User: How does this starting nanobody sit on its target, a DUF1722 domain-containing protein from Salinicoccus?

Target: MKERGRIEQLWAHEKYSVMYHSQSHYERIRAALKNEPTFETVVSLIESAKAVPPAQGSMTNAFDHMWGYFKNICNEAEKEQYREMKRAFLSGNIAGATLITFLHHLSEKYEVDYLLQSSLLQSEE

Nanobody: DVQLVESGGGLVQPGGSLRLSCAYSGSVPRNFDIDWYRQAPGKERELVAGIYIVGTSGADSTNYADSVKGRFTISRDSAKNTVYLQMNSLKPEDTAVYYCNAEVPRRFPTRFYWGQGTQVTVSS

Backbone model:
Amino acid sequence: MKERGRIEQLWAHEKYSVMYHSQSHYERIRAALKNEPTFETVVSLIESAKAVPPAQGSMTNAFDHMWGYFKNICNEAEKEQYREMKRAFLSGNIAGATLITFLHHLSEKYEVDYLLQSSLLQSEE
Amino acid sequence: DVQLVESGGGLVQPGGSLRLSCAYSGSVPRNFDIDWYRQAPGKERELVAGIYIVGTSGADSTNYADSVKGRFTISRDSAKNTVYLQMNSLKPEDTAVYYCNAEVPRRFPTRFYWGQGTQVTVSS
Repeated sequence: MKERGRIEQLWAHEKYSVMYHSQSHYERIRAALKNEPTFETVVSLIESAKAVPPAQGSMTNAFDHMWGYFKNICNEAEKEQYREMKRAFLSGNIAGATLITFLHHLSEKYEVDYLLQSSLLQSEE
Repeated sequence: DVQLVESGGGLVQPGGSLRLSCAYSGSVPRNFDIDWYRQAPGKERELVAGIYIVGTSGADSTNYADSVKGRFTISRDSAKNTVYLQMNSLKPEDTAVYYCNAEVPRRFPTRFYWGQGTQVTVSS
């Protein structure tokens, strides 16, 4: 597999974990990916991003991006549940892991393979 | 594959406005990112603005480089498969070739596609 192909696979696997930890690192890595990086450089940038303790804002950004796969295809009860869980998360009443679990279940139900292969959803099983 | 074609570049005076278009076609998934980048002579390509497109509904997520916040606006028209960059209050520093880029999720690897670019020149 060519180095660029390995980089793209790594990014697809890690992008939501990176976003969950830091929106600014997420944006920096996306920019770096467009300037012919080495595989080792991308691995290092991802490791640096995941070393940042996740903040409520970056976690919410990751949740909203993944939610985008479902908002136009899921039923009204599922939309209401996401809204309620997000409100509870923002108020500190549930952990981010609860939202990860919910998004993982939706990914299985609606067969969203791209999300199922995400390290973020896999790490919470 | 995804194809991207930029248009709308040109020569404009400082303080003027231009609207760039990025028409996309091909195997485009429901959810993907379109970003505008620019590259001035002798400089690295830099992010200008991005939009995370979510199906046919509006209210997508957008982001901007600090240097263009308040002056540039990214938007889309899903019926035309086109992303726009409205550039107001243009400065000589905005002179560059502007590229659109698509980050397209697939089953496992993400794919990145570039347009050919469109020149924007801001000078008196």

Advisor: It lies across a mostly helical surface. Numbering each chain sequentially, binder Asp35 pairs with target Arg30 and Lys34, and binder Glu103 with target Lys15 and Arg30. The CDR3 loop also covers target Glu8, Trp11, Asp113 and Tyr114, while CDR2 rests against target His65, Gly68 and Lys71. All structures and binding outcomes here are computed predictions, untested by experiment.

User: What happens with Ile34→Met and Ser57→Asp in the binder?

Advisor: The design is inferior by the score to the start, our baseline. Binder Ile34 has no stable target contact, and Ser57 only grazes target Lys71 and Asn72. The variant cannot be placed reliably, and these sparse contacts do not explain why.

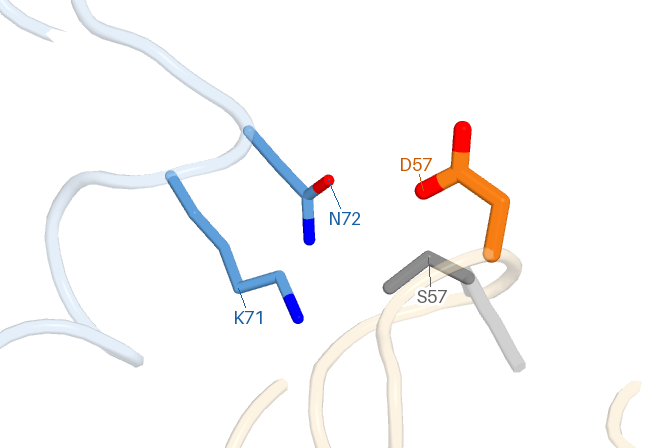
Ser57→Asp near target Lys71 and Asn72, with the old side chain gray, the new one orange and target residues blue. Dashes in these pictures mark polar contacts in a single prediction; a bond that most other predictions lack is treated as absent in the text.

User: What about Tyr52→Asn with Phe112→Asn?

Advisor: By the score, this pair is inferior. Binder Tyr52 rests on target His65 and hydrogen-bonds to its backbone, while Phe112 lies against target Glu8, Trp11, Leu33 and Lys34. No dependable pose emerges, perhaps because small polar asparagines cannot replace those broad aromatic surfaces.

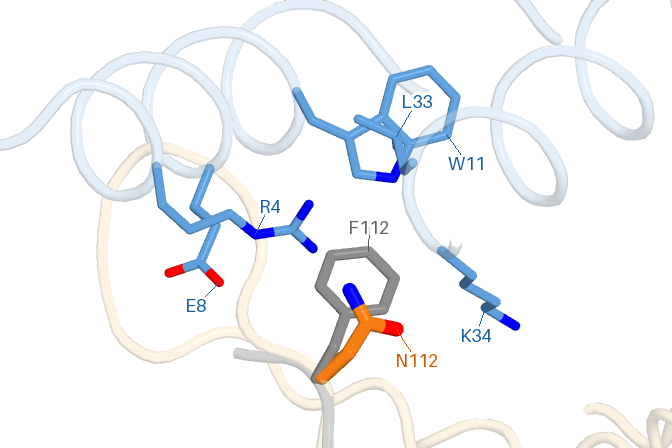
Phe112→Asn overlaid on the baseline pose, by target Glu8, Trp11, Leu33 and Lys34.

User: And Asp35→Tyr with Tyr52→Ser?

Advisor: This design is also inferior by the score, and its placement is uncertain. It removes both the charge that pairs with target Arg30 and Lys34 and the ring against target His65. Either loss could matter.

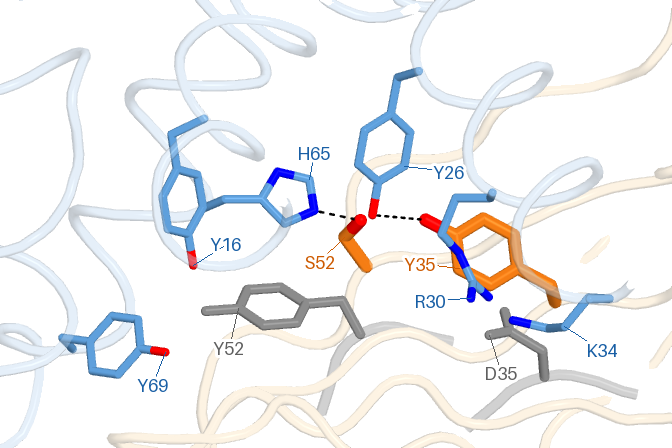
Asp35→Tyr and Tyr52→Ser with target Arg30, Lys34 and His65.

User: How do Asp35→Ser and Ser57→Pro fare?

Advisor: They are inferior by the score, with no trustworthy pose. Neutral serine cannot keep the salt bridges to target Arg30 and Lys34, a plausible cost, though proline may also constrain CDR2.

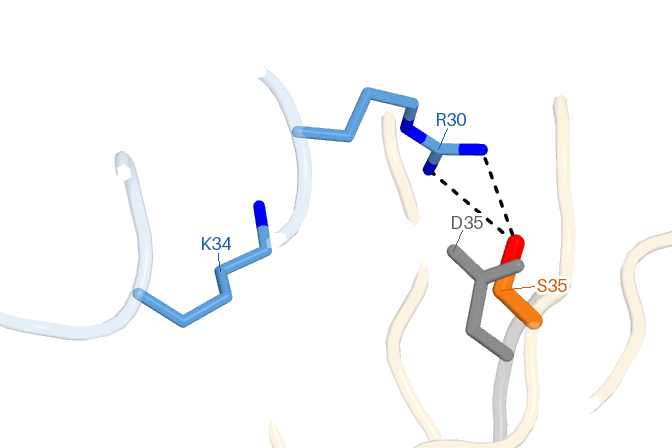
Asp35→Ser beside target Arg30 and Lys34.

User: What do Pro105→Tyr and Arg107→Thr do?

Advisor: The result is inferior by the score. In the baseline, Pro105 sits against target Tyr114, and Arg107 forms a salt bridge with target Asp113. Giving up proline's rigidity and arginine's charge may be why the variant's position is unresolved.

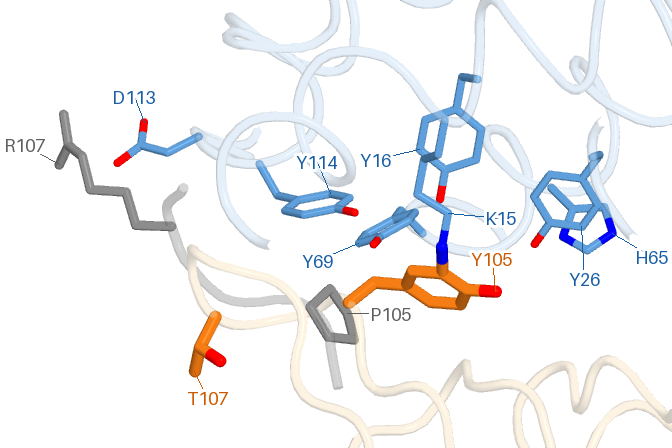
Pro105→Tyr and Arg107→Thr with target residues including Asp113 and Tyr114.

User: What about Val54→Ser and Phe108→Ser?

Advisor: That combination is inferior by the score and has no reliable placement. Binder Val54 meets target Gly68 and Lys71, and Phe108 covers target Gln9, His13 and Gln117. Serines probably offer too little nonpolar surface to substitute.

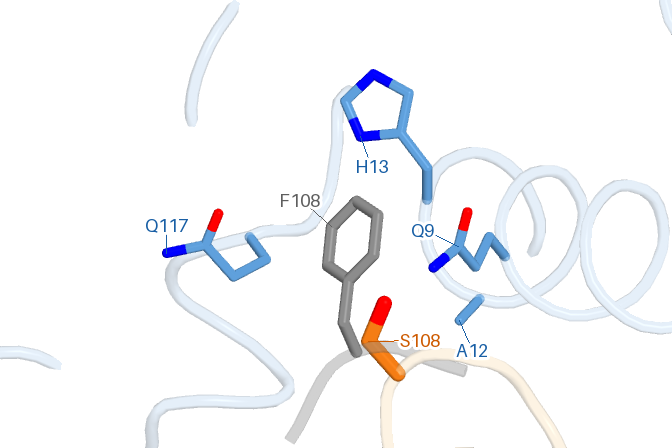
Phe108→Ser overlaid on the baseline pose, near target Gln9, His13 and Gln117.

User: And the binder's own Arg30→Gly, with Ser57→Asp?

Advisor: This design is superior by the score and becomes the baseline. Binder Arg30 only brushes target Tyr69 and Ile73; glycine makes no lasting contact, and Asp57 skims target Asn72. Elsewhere, binder Asn31, Arg111 and Phe112 lose interactions with target Gly68, Glu8 and Trp11, respectively, so the contacts do not explain the gain.

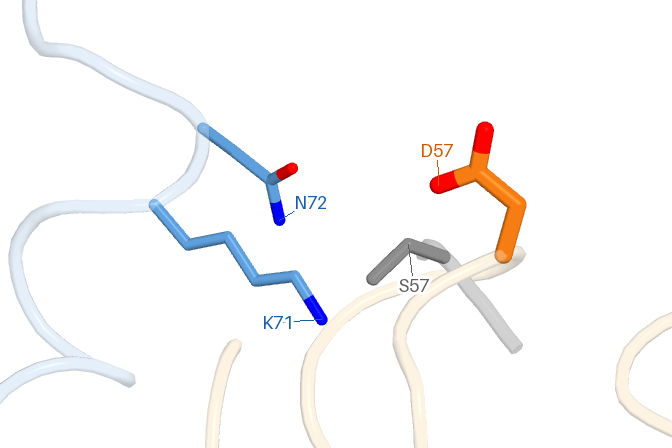
Ser57→Asp beside target Lys71 and Asn72.

User: How about Glu103→Tyr and Pro105→Met?

Advisor: By the score, they are far inferior. Binder Glu103 hydrogen-bonds to target Trp11 and pairs with target Lys15 and Arg30, a basic patch likely ill suited to a bulky neutral ring. The proline against target Tyr114 also goes, and no convincing pose remains.

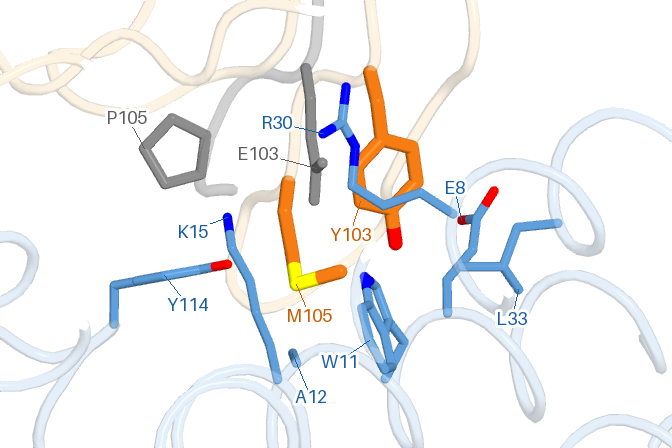
Glu103→Tyr and Pro105→Met among target Trp11, Lys15, Arg30 and Tyr114.

User: What comes of Thr56→Gly and Pro109→Ala?

Advisor: The design is far superior by the score, and both replacements join the baseline. Ala109 nestles against target Glu8 and Gln9, where proline only grazes Glu8. Gly56 brushes target Asn72, whereas threonine has no steady contact. Binder Gly55 gains a backbone hydrogen bond to target Asn72, Asn31 regains its bond to target Gly68, and Arg107 settles against target Asp113. Smaller, more flexible residues may let both loops seat more closely, though neither replacement is tested alone.

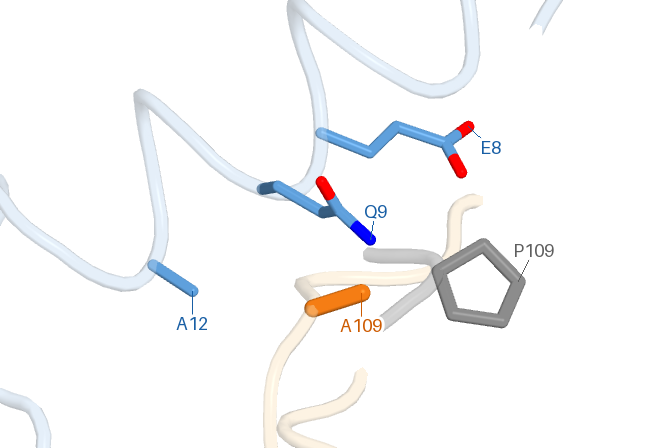
Pro109→Ala by target Glu8, Gln9 and Ala12, with the old binder overlaid on the new pose.

User: What about Asp33→Tyr with Pro105→Gln?

Advisor: This pair is far inferior by the score. Tyr33 still lies against target Arg30 but trades the salt bridge for a hydrogen bond to target Tyr26. Gln105 keeps contact with target Tyr114 and bonds to target Tyr69, and Phe112 reaches target Arg4. However, binder Asn31 loses its hold on target Gly68 and Tyr69, and Tyr52 its bond to target His65, which may outweigh the additions.

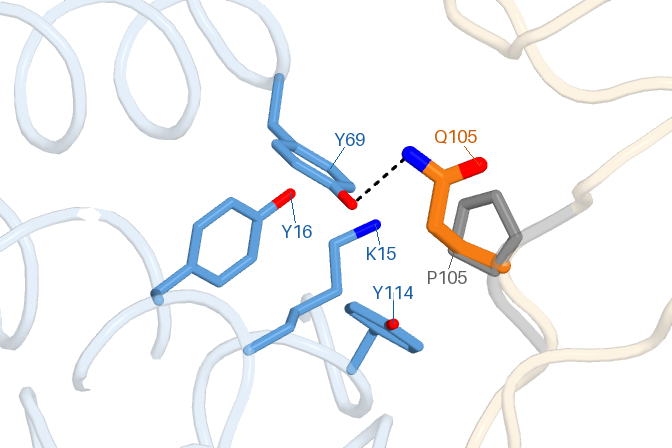
Pro105→Gln among target Lys15, Tyr16, Tyr69 and Tyr114.

User: And Asp33→Tyr with Val28→Leu?

Advisor: That design is superior by the score and becomes the baseline. Tyr33 again exchanges the salt bridge for a bond to target Tyr26 while resting on target Arg30. Neither residue at binder position 28 makes steady contact. Binder Glu44 now meets target Asn35, although Asn31, Tyr52 and Val54 give up interactions with target Tyr69, His65 and Gly68. The contrast suggests Gln105 hurts the previous design, but Leu28 could also help indirectly here.

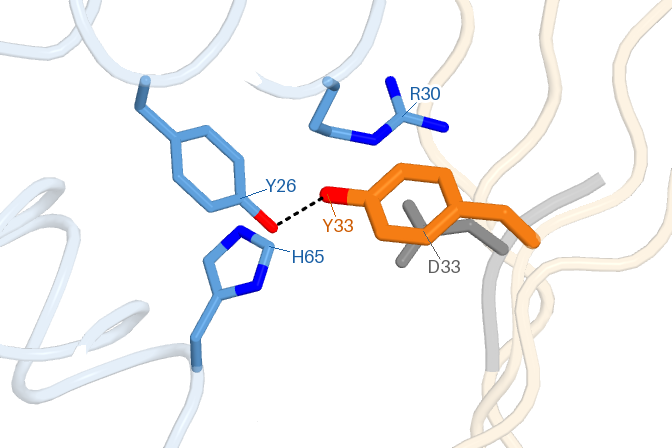
Asp33→Tyr with target Tyr26, Arg30 and His65.

User: How do Tyr33→Gln and Arg107→His compare?

Advisor: They are inferior by the score. Gln33 stays against target Arg30 but lacks the bond to target Tyr26. His107 keeps the backbone bond to target Tyr114, yet turns the salt bridge with target Asp113 into a hydrogen bond. Binder Tyr52 recovers its bond to target His65, apparently without compensating.

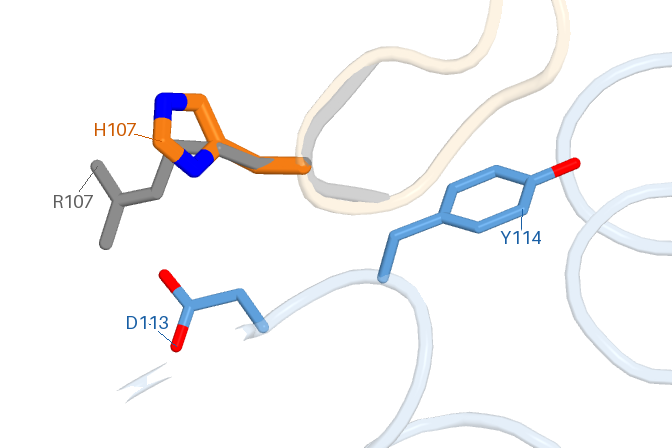
Arg107→His beside target Asp113 and Tyr114.

User: What of Tyr33→Glu and Arg107→Pro?

Advisor: By the score, this design is inferior too. Glu33 forms a salt bridge with target Arg30 in place of tyrosine's contacts, and interactions with target His65, Gly68 and Tyr69 return. Pro107, however, has neither the charge to pair with target Asp113 nor a backbone NH, and the bond to target Tyr114 disappears.

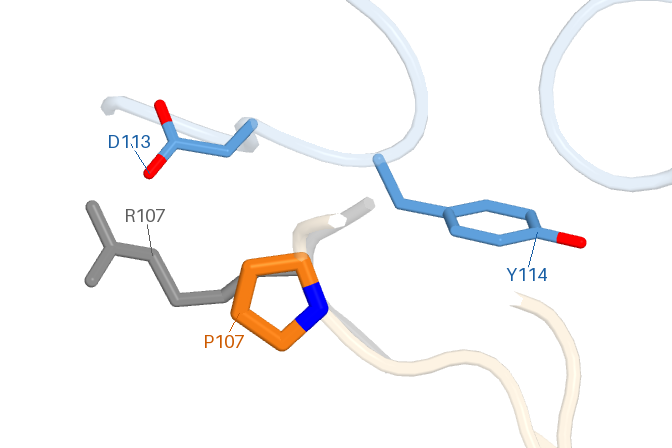
Arg107→Pro beside target Asp113 and Tyr114.

User: And Tyr33→Asp with Thr110→Ile?

Advisor: The outcome is inferior by the score. Asp33 pairs with target Lys15 instead of bonding to target Tyr26. Ile110 touches more of the target, including Ala12 and Lys15, but lacks the hydroxyl that bonds to target Tyr114. Binder Arg107 also loses its bond to that tyrosine, and Phe108 leaves target Asp113. These losses may outweigh restored interactions with target His65, Gly68 and Tyr69.

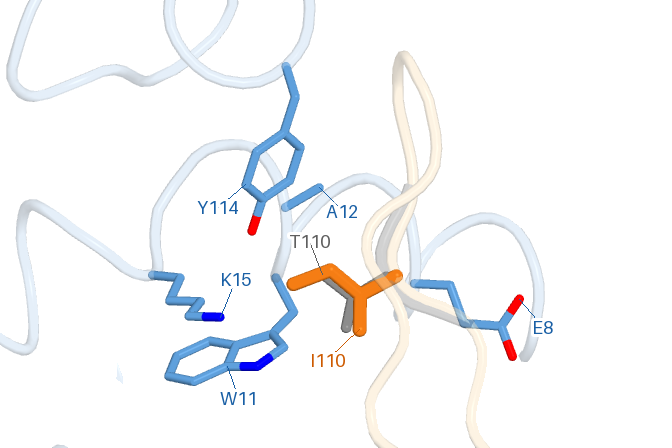
Thr110→Ile among target Glu8, Trp11, Ala12, Lys15 and Tyr114.

User: What happens with Tyr33→Phe and Gly56→Pro?

Advisor: Together they are inferior by the score. Phe33 lies against target Arg30 and His65 but cannot hydrogen-bond to target Tyr26, and Pro56 loses the light touch on target Asn72. Interactions with target His65, Gly68 and Tyr69 again return, so the missing hydroxyl or a stiffer CDR2 may be responsible.

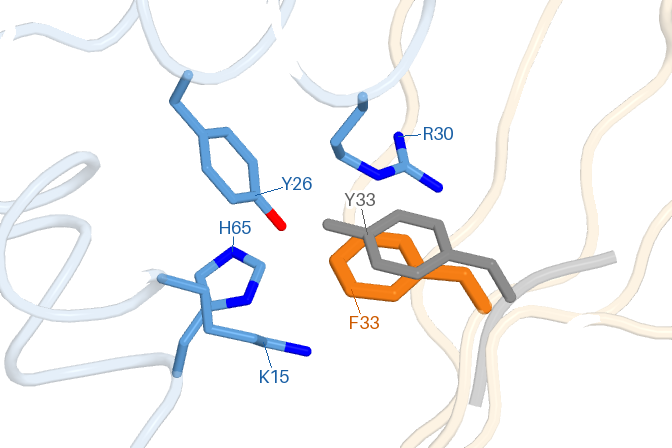
Tyr33→Phe with target Lys15, Tyr26, Arg30 and His65.

User: How about Tyr33→Thr and Asp35→Trp?

Advisor: This design is far inferior by the score and cannot be positioned with confidence. Threonine is probably too short to reach target Tyr26, while tryptophan puts neutral bulk where aspartate pairs with target Arg30 and Lys34.

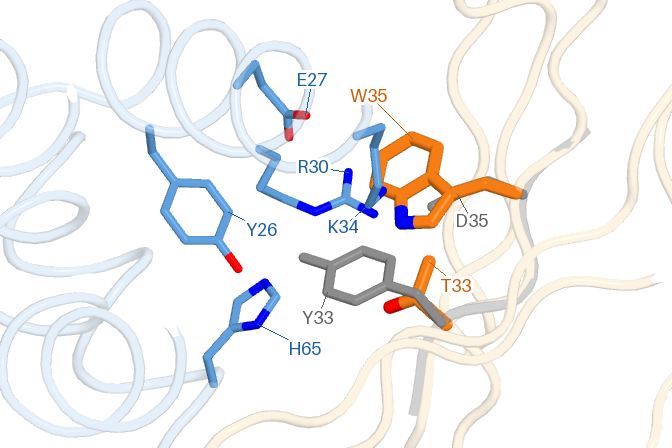
Tyr33→Thr and Asp35→Trp overlaid on the baseline pose, near target Tyr26, Arg30 and Lys34.

User: What do Asn31→Phe and Gly56→Ser give?

Advisor: A design that is inferior by the score. Phe31 leans on target Gly68 and Tyr69 but sacrifices asparagine's hydrogen bond to the Gly68 backbone, and Ser56 no longer brushes target Asn72. The polar bond or glycine's flexibility may be worth more than the added packing.

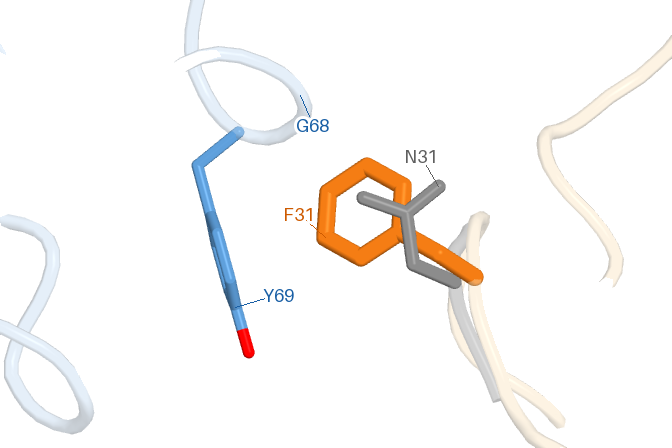
Asn31→Phe beside target Gly68 and Tyr69.

User: And Glu103→Tyr with Ala109→Val?

Advisor: By the score it is far inferior, with no credible pose. Tyrosine removes the carboxylate that engages target Trp11, Arg30 and Lys34, while branched valine may crowd target Glu8 and Gln9, where alanine fits.

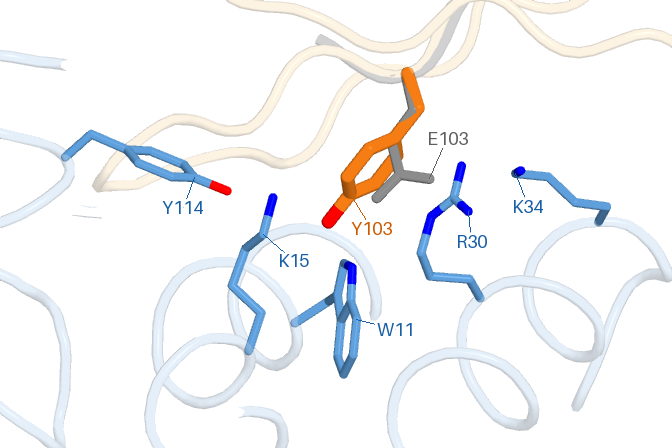
Glu103→Tyr overlaid on the baseline pose, near target Trp11, Arg30 and Lys34.

User: Which design is best overall?

Advisor: The one carrying Val28→Leu, Arg30→Gly, Asp33→Tyr, Thr56→Gly, Ser57→Asp and Pro109→Ala. It is far superior to the start by the score, and its interface is confidently predicted.

Its sequence: DVQLVESGGGLVQPGGSLRLSCAYSGSLPGNFYIDWYRQAPGKERELVAGIYIVGGDGADSTNYADSVKGRFTISRDSAKNTVYLQMNSLKPEDTAVYYCNAEVPRRFATRFYWGQGTQVTVSS

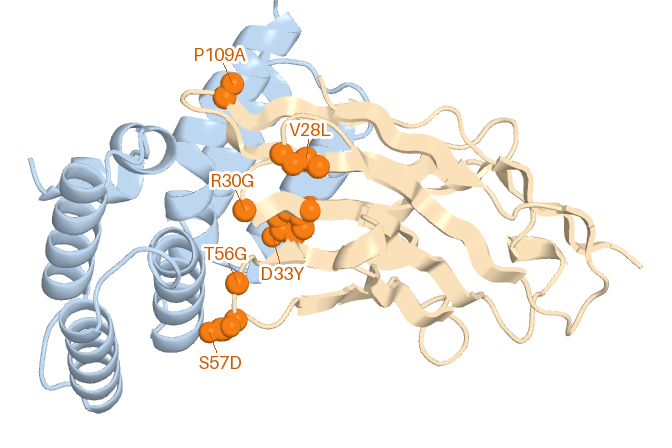
The whole complex, with the target pale blue, the binder pale orange and side chains that differ from the start as orange spheres.

User: What does this target want from a binder?

Advisor: The predictions favor acidic residues at binder positions 35 and 103, facing target Arg30 and Lys34, and a tyrosine at 33 that rests on that arginine and bonds to target Tyr26. In CDR3, they favor Pro105 and the Thr110 hydroxyl at target Tyr114, with positively charged Arg107 at target Asp113. Binder Tyr52, Phe108 and Phe112 supply aromatic packing, Asn31 bonds to the target backbone, and small residues appear to suit positions 56 and 109.

Because the replacements come in pairs, these individual preferences are inferences. The predictions argue most strongly against bulky neutral residues in place of the acids at 35 and 103. They also disfavor shrinking the aromatic contacts, replacing Pro105 or Arg107, and trading hydrogen bonds for extra nonpolar surface.